Biochemist: The target is MhqR, an HTH-type transcriptional regulator from Bacillota: MAENLSLKAFVVLMKSSKTIQERVKQDIQSYGMKTSEFAILETLFHKGRQTVRQISEAVLINTGSITYVIDKLETKGLLEREHCKEDRRVVYIQITNKGTELMQEIFPKHQQVIEDLFEGVSKEDMRVVIETLKKVGLKA

The starting binder is an antibody Fv: VH: QVQLVQSGAEVKKPGASVKVSCKAFGYTFTDHFIHWVRQAPGQGLEWVGWISPRFDLTNYAQKFQGRVTMTRDTSISTAYMELSRLRSDDTAVYYCARQDPKKWALDIWGQGTMVTVSS VL: DIQMTQSPSSVSASVGDRVTIACRASESIYSYLNWYQQRPGKAPQLLIYAASKLHSGVPSRFSGSGSGTDFTLTINSLQPEDFATYYCQQNRVVPMTFGGGTKLEIK

Predicted structure:
Amino acid sequence: MAENLSLKAFVVLMKSSKTIQERVKQDIQSYGMKTSEFAILETLFHKGRQTVRQISEAVLINTGSITYVIDKLETKGLLEREHCKEDRRVVYIQITNKGTELMQEIFPKHQQVIEDLFEGVSKEDMRVVIETLKKVGLKA
Amino acid sequence: QVQLVQSGAEVKKPGASVKVSCKAFGYTFTDHFIHWVRQAPGQGLEWVGWISPRFDLTNYAQKFQGRVTMTRDTSISTAYMELSRLRSDDTAVYYCARQDPKKWALDIWGQGTMVTVSS
Amino acid sequence: DIQMTQSPSSVSASVGDRVTIACRASESIYSYLNWYQQRPGKAPQLLIYAASKLHSGVPSRFSGSGSGTDFTLTINSLQPEDFATYYCQQNRVVPMTFGGGTKLEIK
């Protein structure tokens, strides 16, 4: 029977995504953190201050859940709220010095974990994968 | 001279609790996670968990969840491990060890604290 | 949990010999493996981190290699102080786990 490449590609993509997500979750847990906590801190660490809506869009967490996680991180002193100078009704979330220090300590290992997932894959093949998955994702 | 100095040996009865201390010298205590690792007589090494003194974070092996509490007092550069509801198979040397944050390895170890649980 | 299996459990060797100790992980740990030396009655000491990187102050006769699931510690030209028990340890996931140890004895 002839191989159906679309079905095979779909199955391989779903299985690889599941495997990668589990390994990334395990890495985050080794820092004593939940995936949602790490995702919020990572967003703030790289993108700077954000509104709750911007964080929610970046980490794909609904607004209700994200407020709870933000409150937990604020209580731990890892992020803080700041009023917008131009419109005091706008509240930004930003990472604190303590949060930055935590991310500076753990993110290099996290980055290495991500790089290790692609061990044995050439840069050329990685570029092909990125472009191919973008084509598929834009159509979906 | 970077070192970790632990409290002395303990003899306990089953059902009791023990609290072991680990005092840091020669480095900034809050810059490093502290791990606890135990070794039963004649046996290998078993990870118990870690505490981050700076970030107030802990992580315990599931086997010890509910019986172990790790704390610290940053004012005296000291970490603590308390193990409750002791049983005879908790008899071991308990080590504290410092994690190098760039190597993710245990680069400085305390001398160990023998905890003996017997009826 | 990731199980770490060391072999052999013990080895006898003479000063000047070359010794190889194996460590196997039950699933890929990439290069997230450390090696420790424990002399009798003493705490463990770090030898190798990240599978192959020598900890500062450790003699160059020690070397580590491997990635994924299969790892090796090699000691070239054994010295009297090298007779000890050696442990591998994975740090990819919690709980961190150690191999059962390899006791290196003088022949």
């Amino acid at each position: 029977m002839a191989e159906n490449l679309s079905l095979k590609a779909f199955v391989v993509l779903m299985k690889s995504s599941k495997t990668i997500q589990e390994r990334v979750k395990q890495d985050i847990q080794s820092y004593g953190m939940k995936t949602s906590e790490f995702a919020i801190l990572e967003t703030l660490f790289h993108k700077g201050r954000q509104t709750v809506r911007q964080i929610s869009e970046a980490v794909l967490i609904n607004t209700g859940s994200i407020t709870y996680v933000i409150d937990k991180l604020e209580t731990k002193g890892l992020l803080e709220r700041e009023h917008c100078k131009e419109d005091r009704r706008v509240v930004y979330i930003q990472i604190t010095n303590k949060g930055t220090e935590l991310m500076q300590e753990i993110f290099p290992k996290h980055q290495q974990v991500i790089e290790d997932l692609f061990e044995g894959v050439s840069k050329e093949d990685m570029r092909v994968v990125i472009e191919t998955l973008k084509k598929v994702g834009l159509k979906a | 001279q970077v070192q970790l100095v632990q409290s002395g040996a303990e003899v306990k009865k089953p059902g009791a609790s023990v609290k072991v201390s680990c005092k840091a010298f020669g480095y900034t205590f809050t810059d490093h996670f502290i791990h606890w690792v135990r070794q039963a007589p004649g046996q290998g090494l078993e990870w118990v968990g870690w505490i981050s003194p700076r970030f107030d974070l802990t992580n315990y092996a599931q086997k010890f969840q509910g019986r172990v509490t790790m704390t610290r007092d940053t004012s005296i550069s000291t970490a603590y491990m308390e193990l409750s509801r002791l049983r005879s198979d908790d008899t071991a040397v308990y080590y504290c060890a410092r994690q190098d944050p760039k190597k993710w390895a245990l680069d400085i170890w305390g001398q160990g604290t023998m905890v003996t649980v017997s009826s | 949990d990731i199980q770490m299996t060391q072999s052999p459990s013990s080895v006898s060797a003479s000063v000047g010999d070359r010794v190889t100790i194996a460590c196997r992980a039950s699933e890929s740990i990439y290069s997230y493996l450390n090696w420790y030396q424990q002399r009798p009655g003493k705490a463990p000491q770090l030898l190798i981190y990240a599978a192959s990187k020598l900890h500062s102050g450790v003699p160059s006769r020690f070397s580590g290699s491997g990635s994924g699931t299969d790892f090796t510690l090699t000691i070239n030209s054994l010295q009297p102080e090298d007779f000890a028990t050696y442990y591998c340890q994975q740090n990819r996931v919690v709980p961190m786990t150690f191999g059962g140890g390899t006791k290196l004895e003088i022949k």

Where do they meet?

Structural biologist: On a mostly helical surface. I prefix antibody residues with H: or L: for the heavy or light chain, numbered sequentially along each, and leave target residues bare. The structures are predictions, and every effect on binding comes from a computed interface score rather than an experiment.

H:Trp50 lies against Tyr31 and Gly32, H:Phe55 against Lys98, Glu101 and Leu102, and H:Trp104 against Tyr31, Ile106 and Lys109. H:Arg54 forms a salt bridge with Glu101, and H:Asn59 hydrogen-bonds to the Gln29 backbone. The light chain covers Arg23, Gln26, Ser30, Lys109, Val113 and Asp116.

Biochemist: Taking that as the template, what does L:arginine 92 to aspartate do?

Structural biologist: The mutant ranks far lower. This CDR-L3 arginine only grazes Arg23, Gln26 and Asp27, yet with aspartate the antibody cannot be placed confidently. A negative charge beside Asp27 may be repelled.

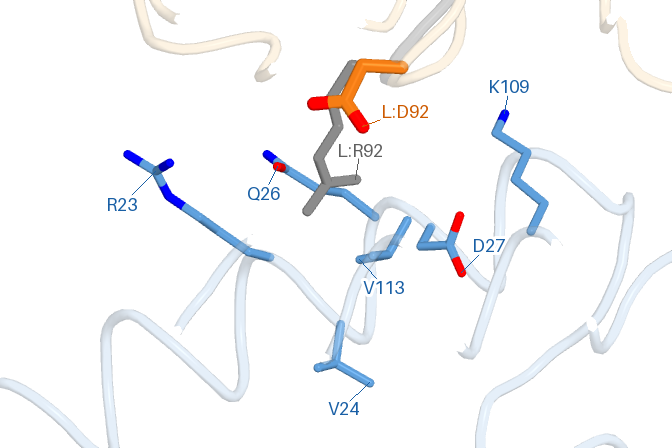
L:arginine 92 to aspartate, laid onto the template's pose near Arg23, Gln26 and Asp27, with the old side chain gray, the new one orange and target residues blue. The close-ups each come from a single predicted structure, whose polar contacts are dashed; the text counts only contacts that most of the models share.

Biochemist: And H:tryptophan 104 to phenylalanine with L:arginine 92 to lysine?

Structural biologist: That is a much poorer predicted binder, with no dependable pose. Phenylalanine in CDR-H3 offers less surface to Tyr31, Ile106 and Lys109, while lysine keeps arginine's charge but has fewer hydrogen-bonding options. This pair cannot separate their effects.

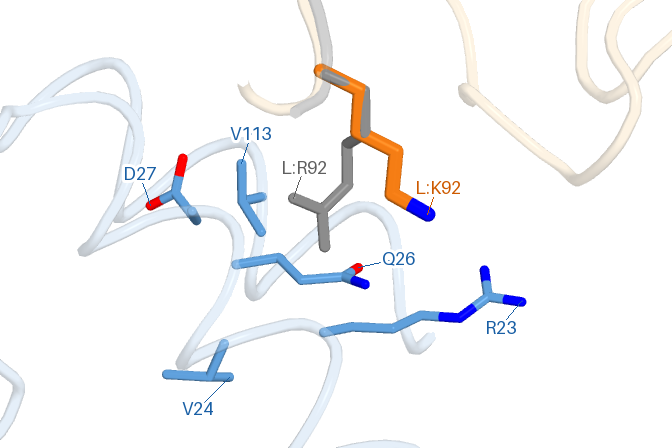
L:arginine 92 to lysine, laid onto the template's pose near Arg23, Gln26 and Asp27.

Biochemist: What about H:glutamine 99 to arginine?

Structural biologist: It ranks higher and becomes the template. The CDR-H3 glutamine has no consistent target contact, whereas arginine forms a salt bridge with Glu105. Its extra reach and positive charge probably account for the gain.

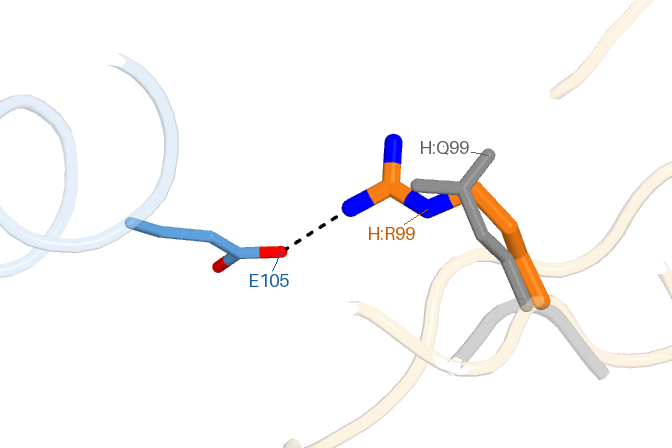
H:glutamine 99 to arginine, beside Glu105.

Biochemist: How does H:leucine 57 to proline fare?

Structural biologist: By the model, it is much less likely to bind. The CDR-H2 leucine rests against Lys76 and Leu102, and the mutant finds no clear placement. Proline would shorten that hydrophobic contact and constrain the backbone, possibly disturbing a loop that carries several other contacts.

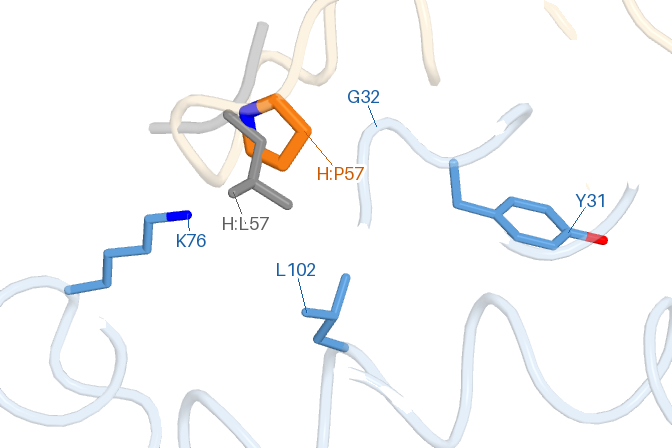
H:leucine 57 to proline, near Lys76 and Leu102.

Biochemist: Suppose we combine H:phenylalanine 55 to histidine with H:arginine 99 to lysine.

Structural biologist: The result is far inferior by the score, and its pose is uncertain. Histidine puts a smaller, more polar ring where the CDR-H2 phenylalanine meets Lys98, Glu101 and Leu102. Lysine might not reproduce arginine's bridge to Glu105. Either could be responsible.

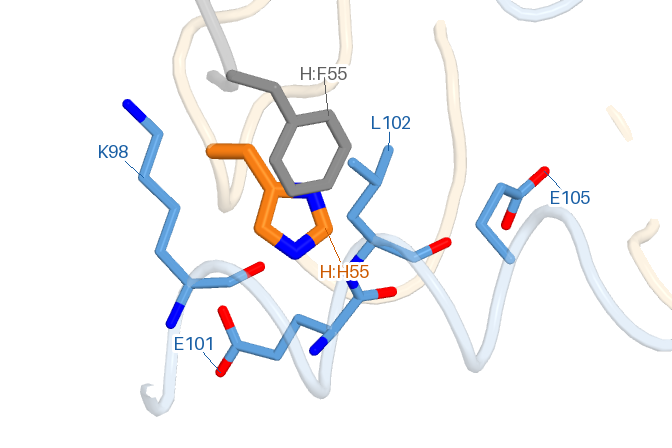
H:phenylalanine 55 to histidine, near Lys98, Glu101 and Leu102.

Biochemist: And L:valine 93 to leucine with L:valine 94 to serine?

Structural biologist: Together they rank far lower. These CDR-L3 valines sit against Gln26 and Ser30, respectively. There is no reliable mutant structure, but leucine may crowd the first contact while serine removes nonpolar surface from the second.

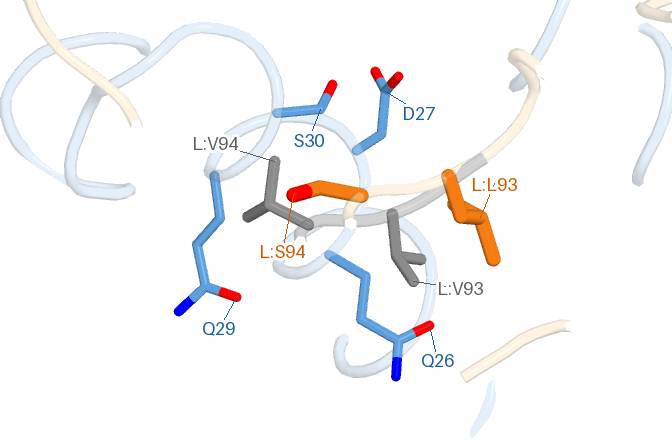
L:valine 93 to leucine and L:valine 94 to serine, near Gln26 and Ser30.

Biochemist: What does L:valine 93 to serine do alone?

Structural biologist: It makes a poorer predicted binder. Where valine fits against Gln26, serine only brushes that residue and Arg23. Valine's methyl groups seem to supply useful packing, even against a polar neighbor.

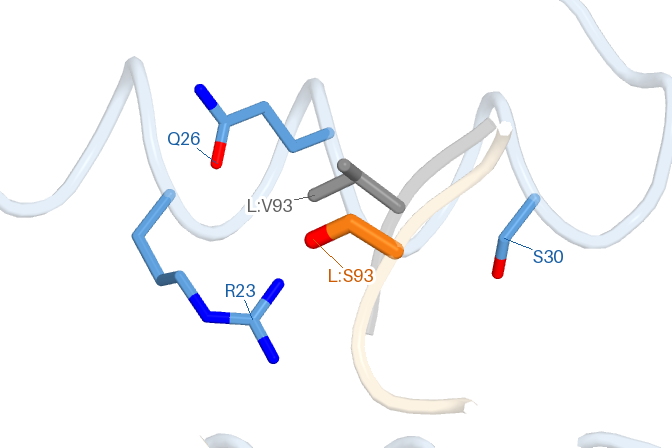
L:valine 93 to serine, near Arg23, Gln26 and Ser30.

Biochemist: And L:tyrosine 30 to lysine together with L:valine 93 to serine?

Structural biologist: That ranks far lower than the template, without a convincing pose. The CDR-L1 tyrosine hydrogen-bonds to Arg23 and lies against Asp116; lysine removes the ring and brings positive charge near Arg23. Since the serine alone costs less, the lysine appears to add to the loss.

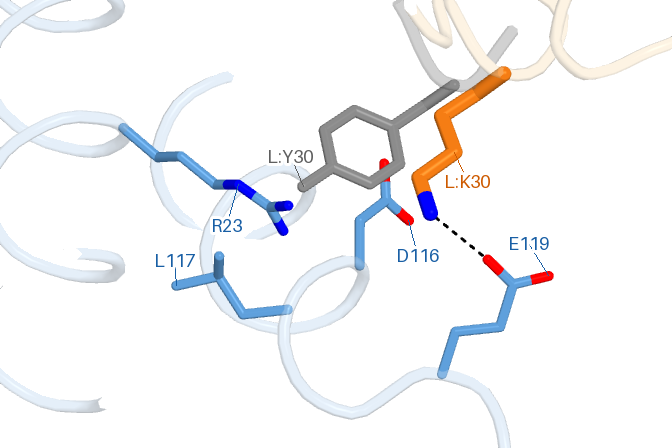
L:tyrosine 30 to lysine, near Arg23 and Asp116.

Biochemist: What about H:lysine 102 to serine?

Structural biologist: The ranking is essentially unchanged, and the template keeps lysine. Neither side chain makes a lasting contact from this CDR-H3 position, which probably explains the tolerance.

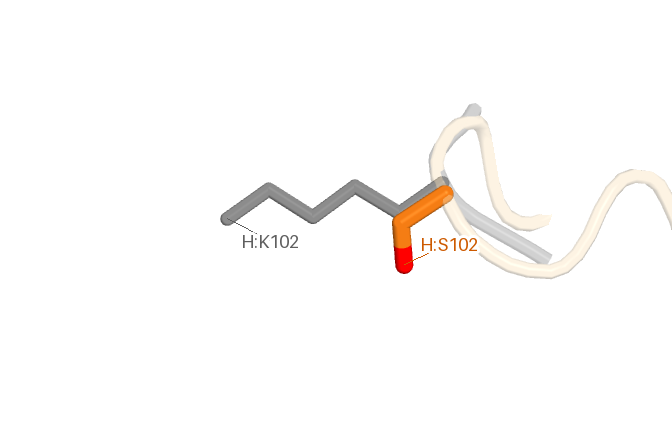
H:lysine 102 to serine, with no target residue close enough to draw.

Biochemist: How about L:tyrosine 30 to methionine with L:arginine 92 to lysine?

Structural biologist: Binding is far less likely, by the model, and no pose is trustworthy. Methionine is hydrophobic but lacks the ring and hydroxyl that tyrosine presents to Asp116 and Arg23. In this template L:Arg92 hydrogen-bonds to Gln26, and lysine might lose that too.

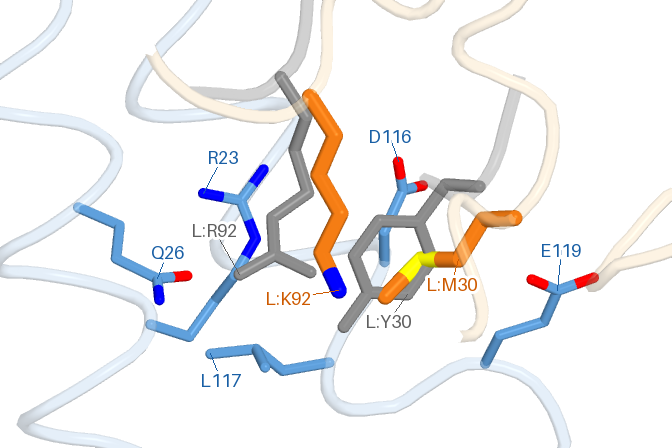
L:tyrosine 30 to methionine and L:arginine 92 to lysine, near Arg23, Gln26 and Asp116.

Biochemist: And L:valine 93 to histidine?

Structural biologist: Far inferior by the score. The complex is too uncertain to show what replaces valine's contact with Gln26. With small serine and bulky histidine both behind, I infer a preference for a compact, nonpolar side chain.

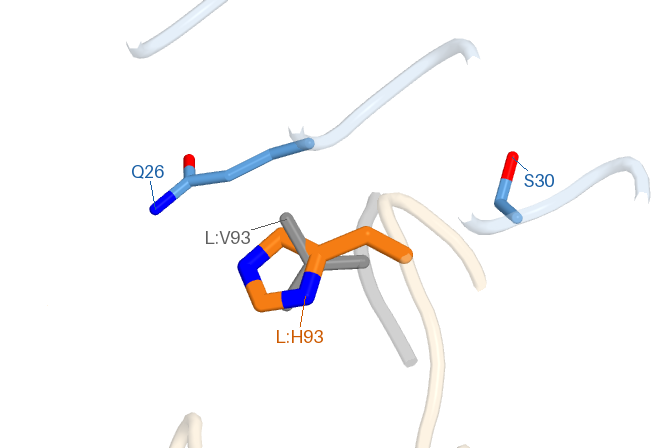
L:valine 93 to histidine, near Gln26 and Ser30.

Biochemist: What does H:tryptophan 104 to phenylalanine do by itself?

Structural biologist: It ranks much lower, with no settled placement. A single ring apparently cannot span Tyr31, Ile106 and Lys109 as the broader indole does. This mutation could therefore have been enough to sink the earlier pair that contains it.

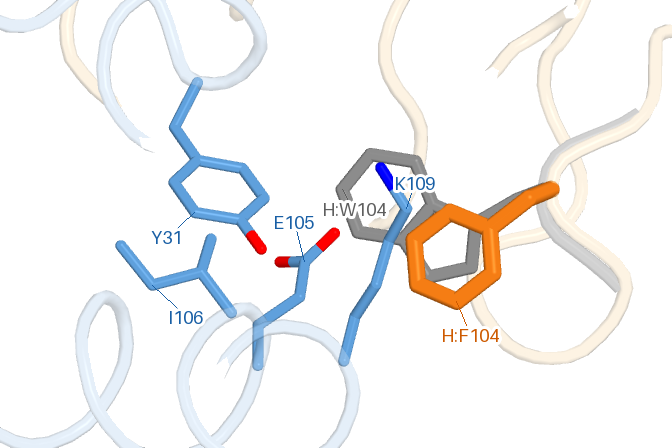
H:tryptophan 104 to phenylalanine, laid onto the template's pose near Tyr31, Ile106 and Lys109.

Biochemist: And H:arginine 99 to lysine with L:valine 93 to glutamine?

Structural biologist: They give a far poorer predicted binder whose contacts cannot be read reliably. Lysine may weaken the Glu105 salt bridge, and glutamine is longer and more polar than the valine against Gln26. Lysine has not appeared alone at H:99, so its share is unknown.

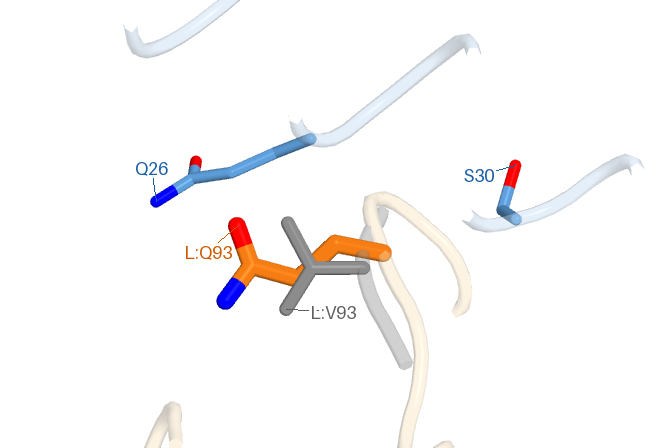
L:valine 93 to glutamine, near Gln26 and Ser30.

Biochemist: What happens with H:phenylalanine 33 to leucine plus L:tyrosine 30 to arginine?

Structural biologist: The mutant ranks far lower, and its position on the target is unclear. The CDR-H1 phenylalanine only skims Glu105, though it might support neighboring loops. Arginine at L:30 could pair with Asp116, but it gives up the aromatic ring and may repel Arg23.

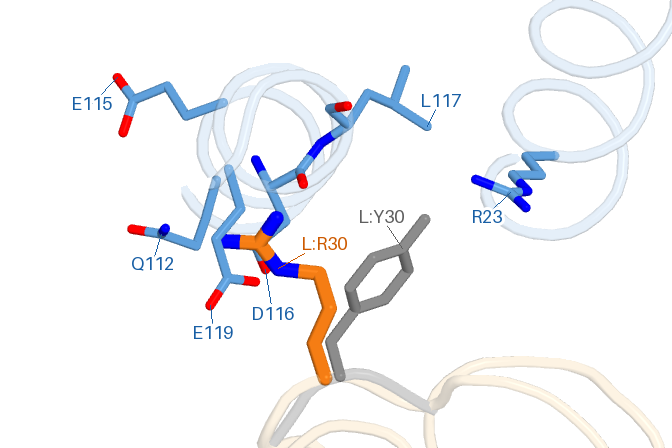
L:tyrosine 30 to arginine, laid onto the template's pose near Arg23, Asp116 and Glu119.

Biochemist: And L:tyrosine 30 to asparagine with L:tyrosine 32 to glutamine?

Structural biologist: By the score, that is greatly inferior. L:Tyr32, also in CDR-L1, lies against Lys109 and Val113 and hydrogen-bonds to Asp116, which L:Tyr30 also touches. No credible pose emerges. Amides can hydrogen-bond, but probably cannot replace the packing of two rings.

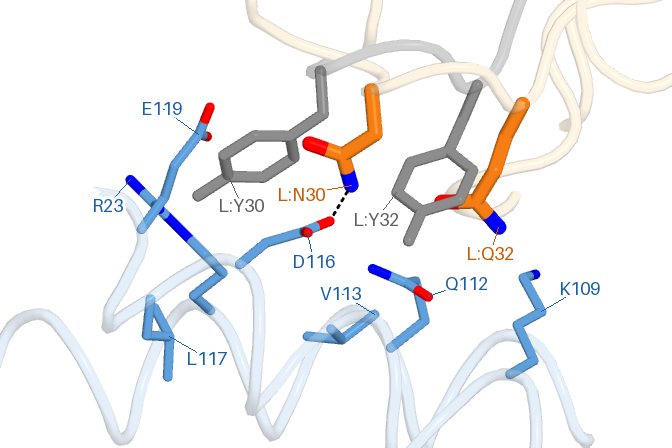
L:tyrosine 30 to asparagine and L:tyrosine 32 to glutamine, near Arg23, Lys109, Val113 and Asp116.

Biochemist: What about H:proline 101 to lysine with L:tyrosine 32 to tryptophan?

Structural biologist: This is a better predicted binder, and both mutations join the template. Tryptophan keeps the contacts with Lys109 and Val113, still hydrogen-bonds to Asp116, and also reaches Gln112. In CDR-H3, lysine rests against Glu105 as proline does, with a complementary charge but no modelled salt bridge. The larger ring is a plausible source of the gain, but neither mutation is isolated.

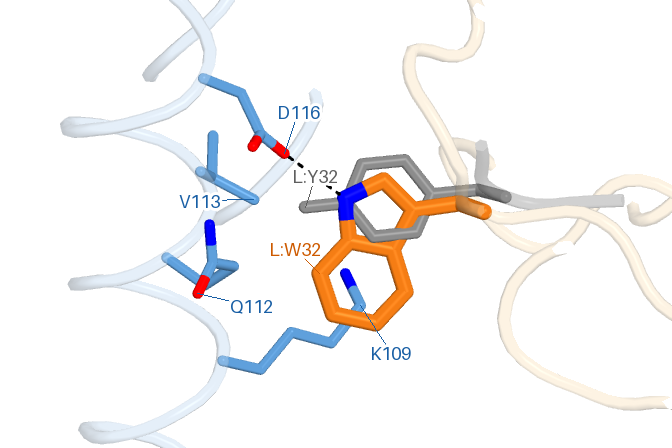
L:tyrosine 32 to tryptophan, near Lys109, Gln112, Val113 and Asp116.

Biochemist: And H:threonine 58 to leucine with L:arginine 92 to leucine?

Structural biologist: The model makes it more likely to bind, so both are kept. At H:58 in CDR-H2, either residue just grazes Gly32. At L:92, arginine's glancing contacts with Arg23, Gln26, Asp27, Ser30 and Lys109 give way to a hydrogen bond from the leucine's backbone to Lys109. A neutral residue may sit more comfortably among these mixed charges than either arginine or aspartate. Elsewhere, H:Arg54 now packs against Lys98, although that brings like charges close. The credit belongs to the pair.

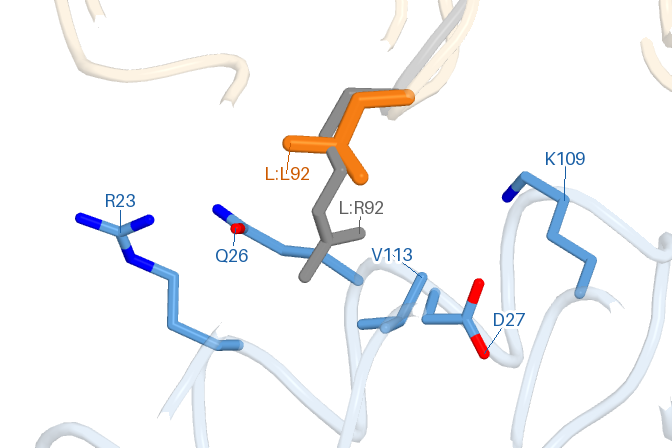
L:arginine 92 to leucine, near Arg23, Asp27 and Lys109.

Biochemist: Which design ranks highest overall?

Structural biologist: That one, far above the start. It carries H:Leu58, H:Arg99, H:Lys101, L:Trp32 and L:Leu92, and its interface is predicted with confidence. Its sequence is: VH: QVQLVQSGAEVKKPGASVKVSCKAFGYTFTDHFIHWVRQAPGQGLEWVGWISPRFDLLNYAQKFQGRVTMTRDTSISTAYMELSRLRSDDTAVYYCARRDKKKWALDIWGQGTMVTVSS VL: DIQMTQSPSSVSASVGDRVTIACRASESIYSWLNWYQQRPGKAPQLLIYAASKLHSGVPSRFSGSGSGTDFTLTINSLQPEDFATYYCQQNLVVPMTFGGGTKLEIK

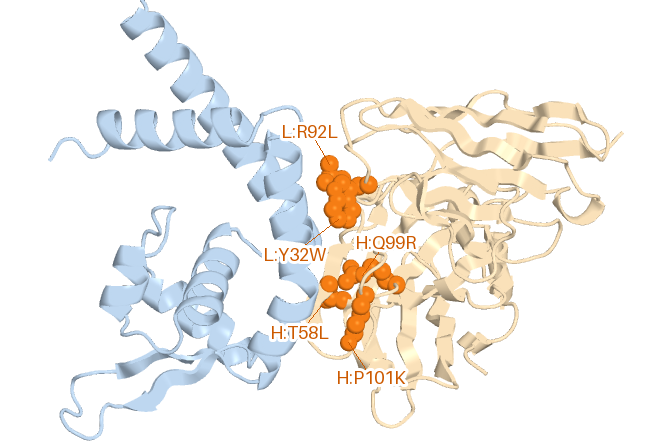
The final complex, with the target pale blue, the binder pale orange and side chains that differ from the start as orange spheres.

Biochemist: So what does this target want from a binder?

Structural biologist: The predictions favor broad aromatic contacts: tryptophan at H:104 against Tyr31, Ile106 and Lys109, tyrosine at L:30 by Arg23 and Asp116, and a ring at L:32 that can hydrogen-bond to Asp116. They also favor arginine at H:99 for Glu105, leucine at H:57 against Lys76 and Leu102, and compact valine at L:93 against Gln26. Tryptophan at L:32, lysine at H:101 and the leucines at H:58 and L:92 have support only in pairs. H:Trp50, H:Arg54, H:Phe55, H:Asn59 and L:Val94 complete the interface, though none is varied alone.

By the same predictions, avoid aspartate at L:92, proline at H:57, a smaller ring at H:104, and polar or bulky residues at L:93. Be wary of removing the CDR-L1 rings too, since every combination that does so ranks far lower.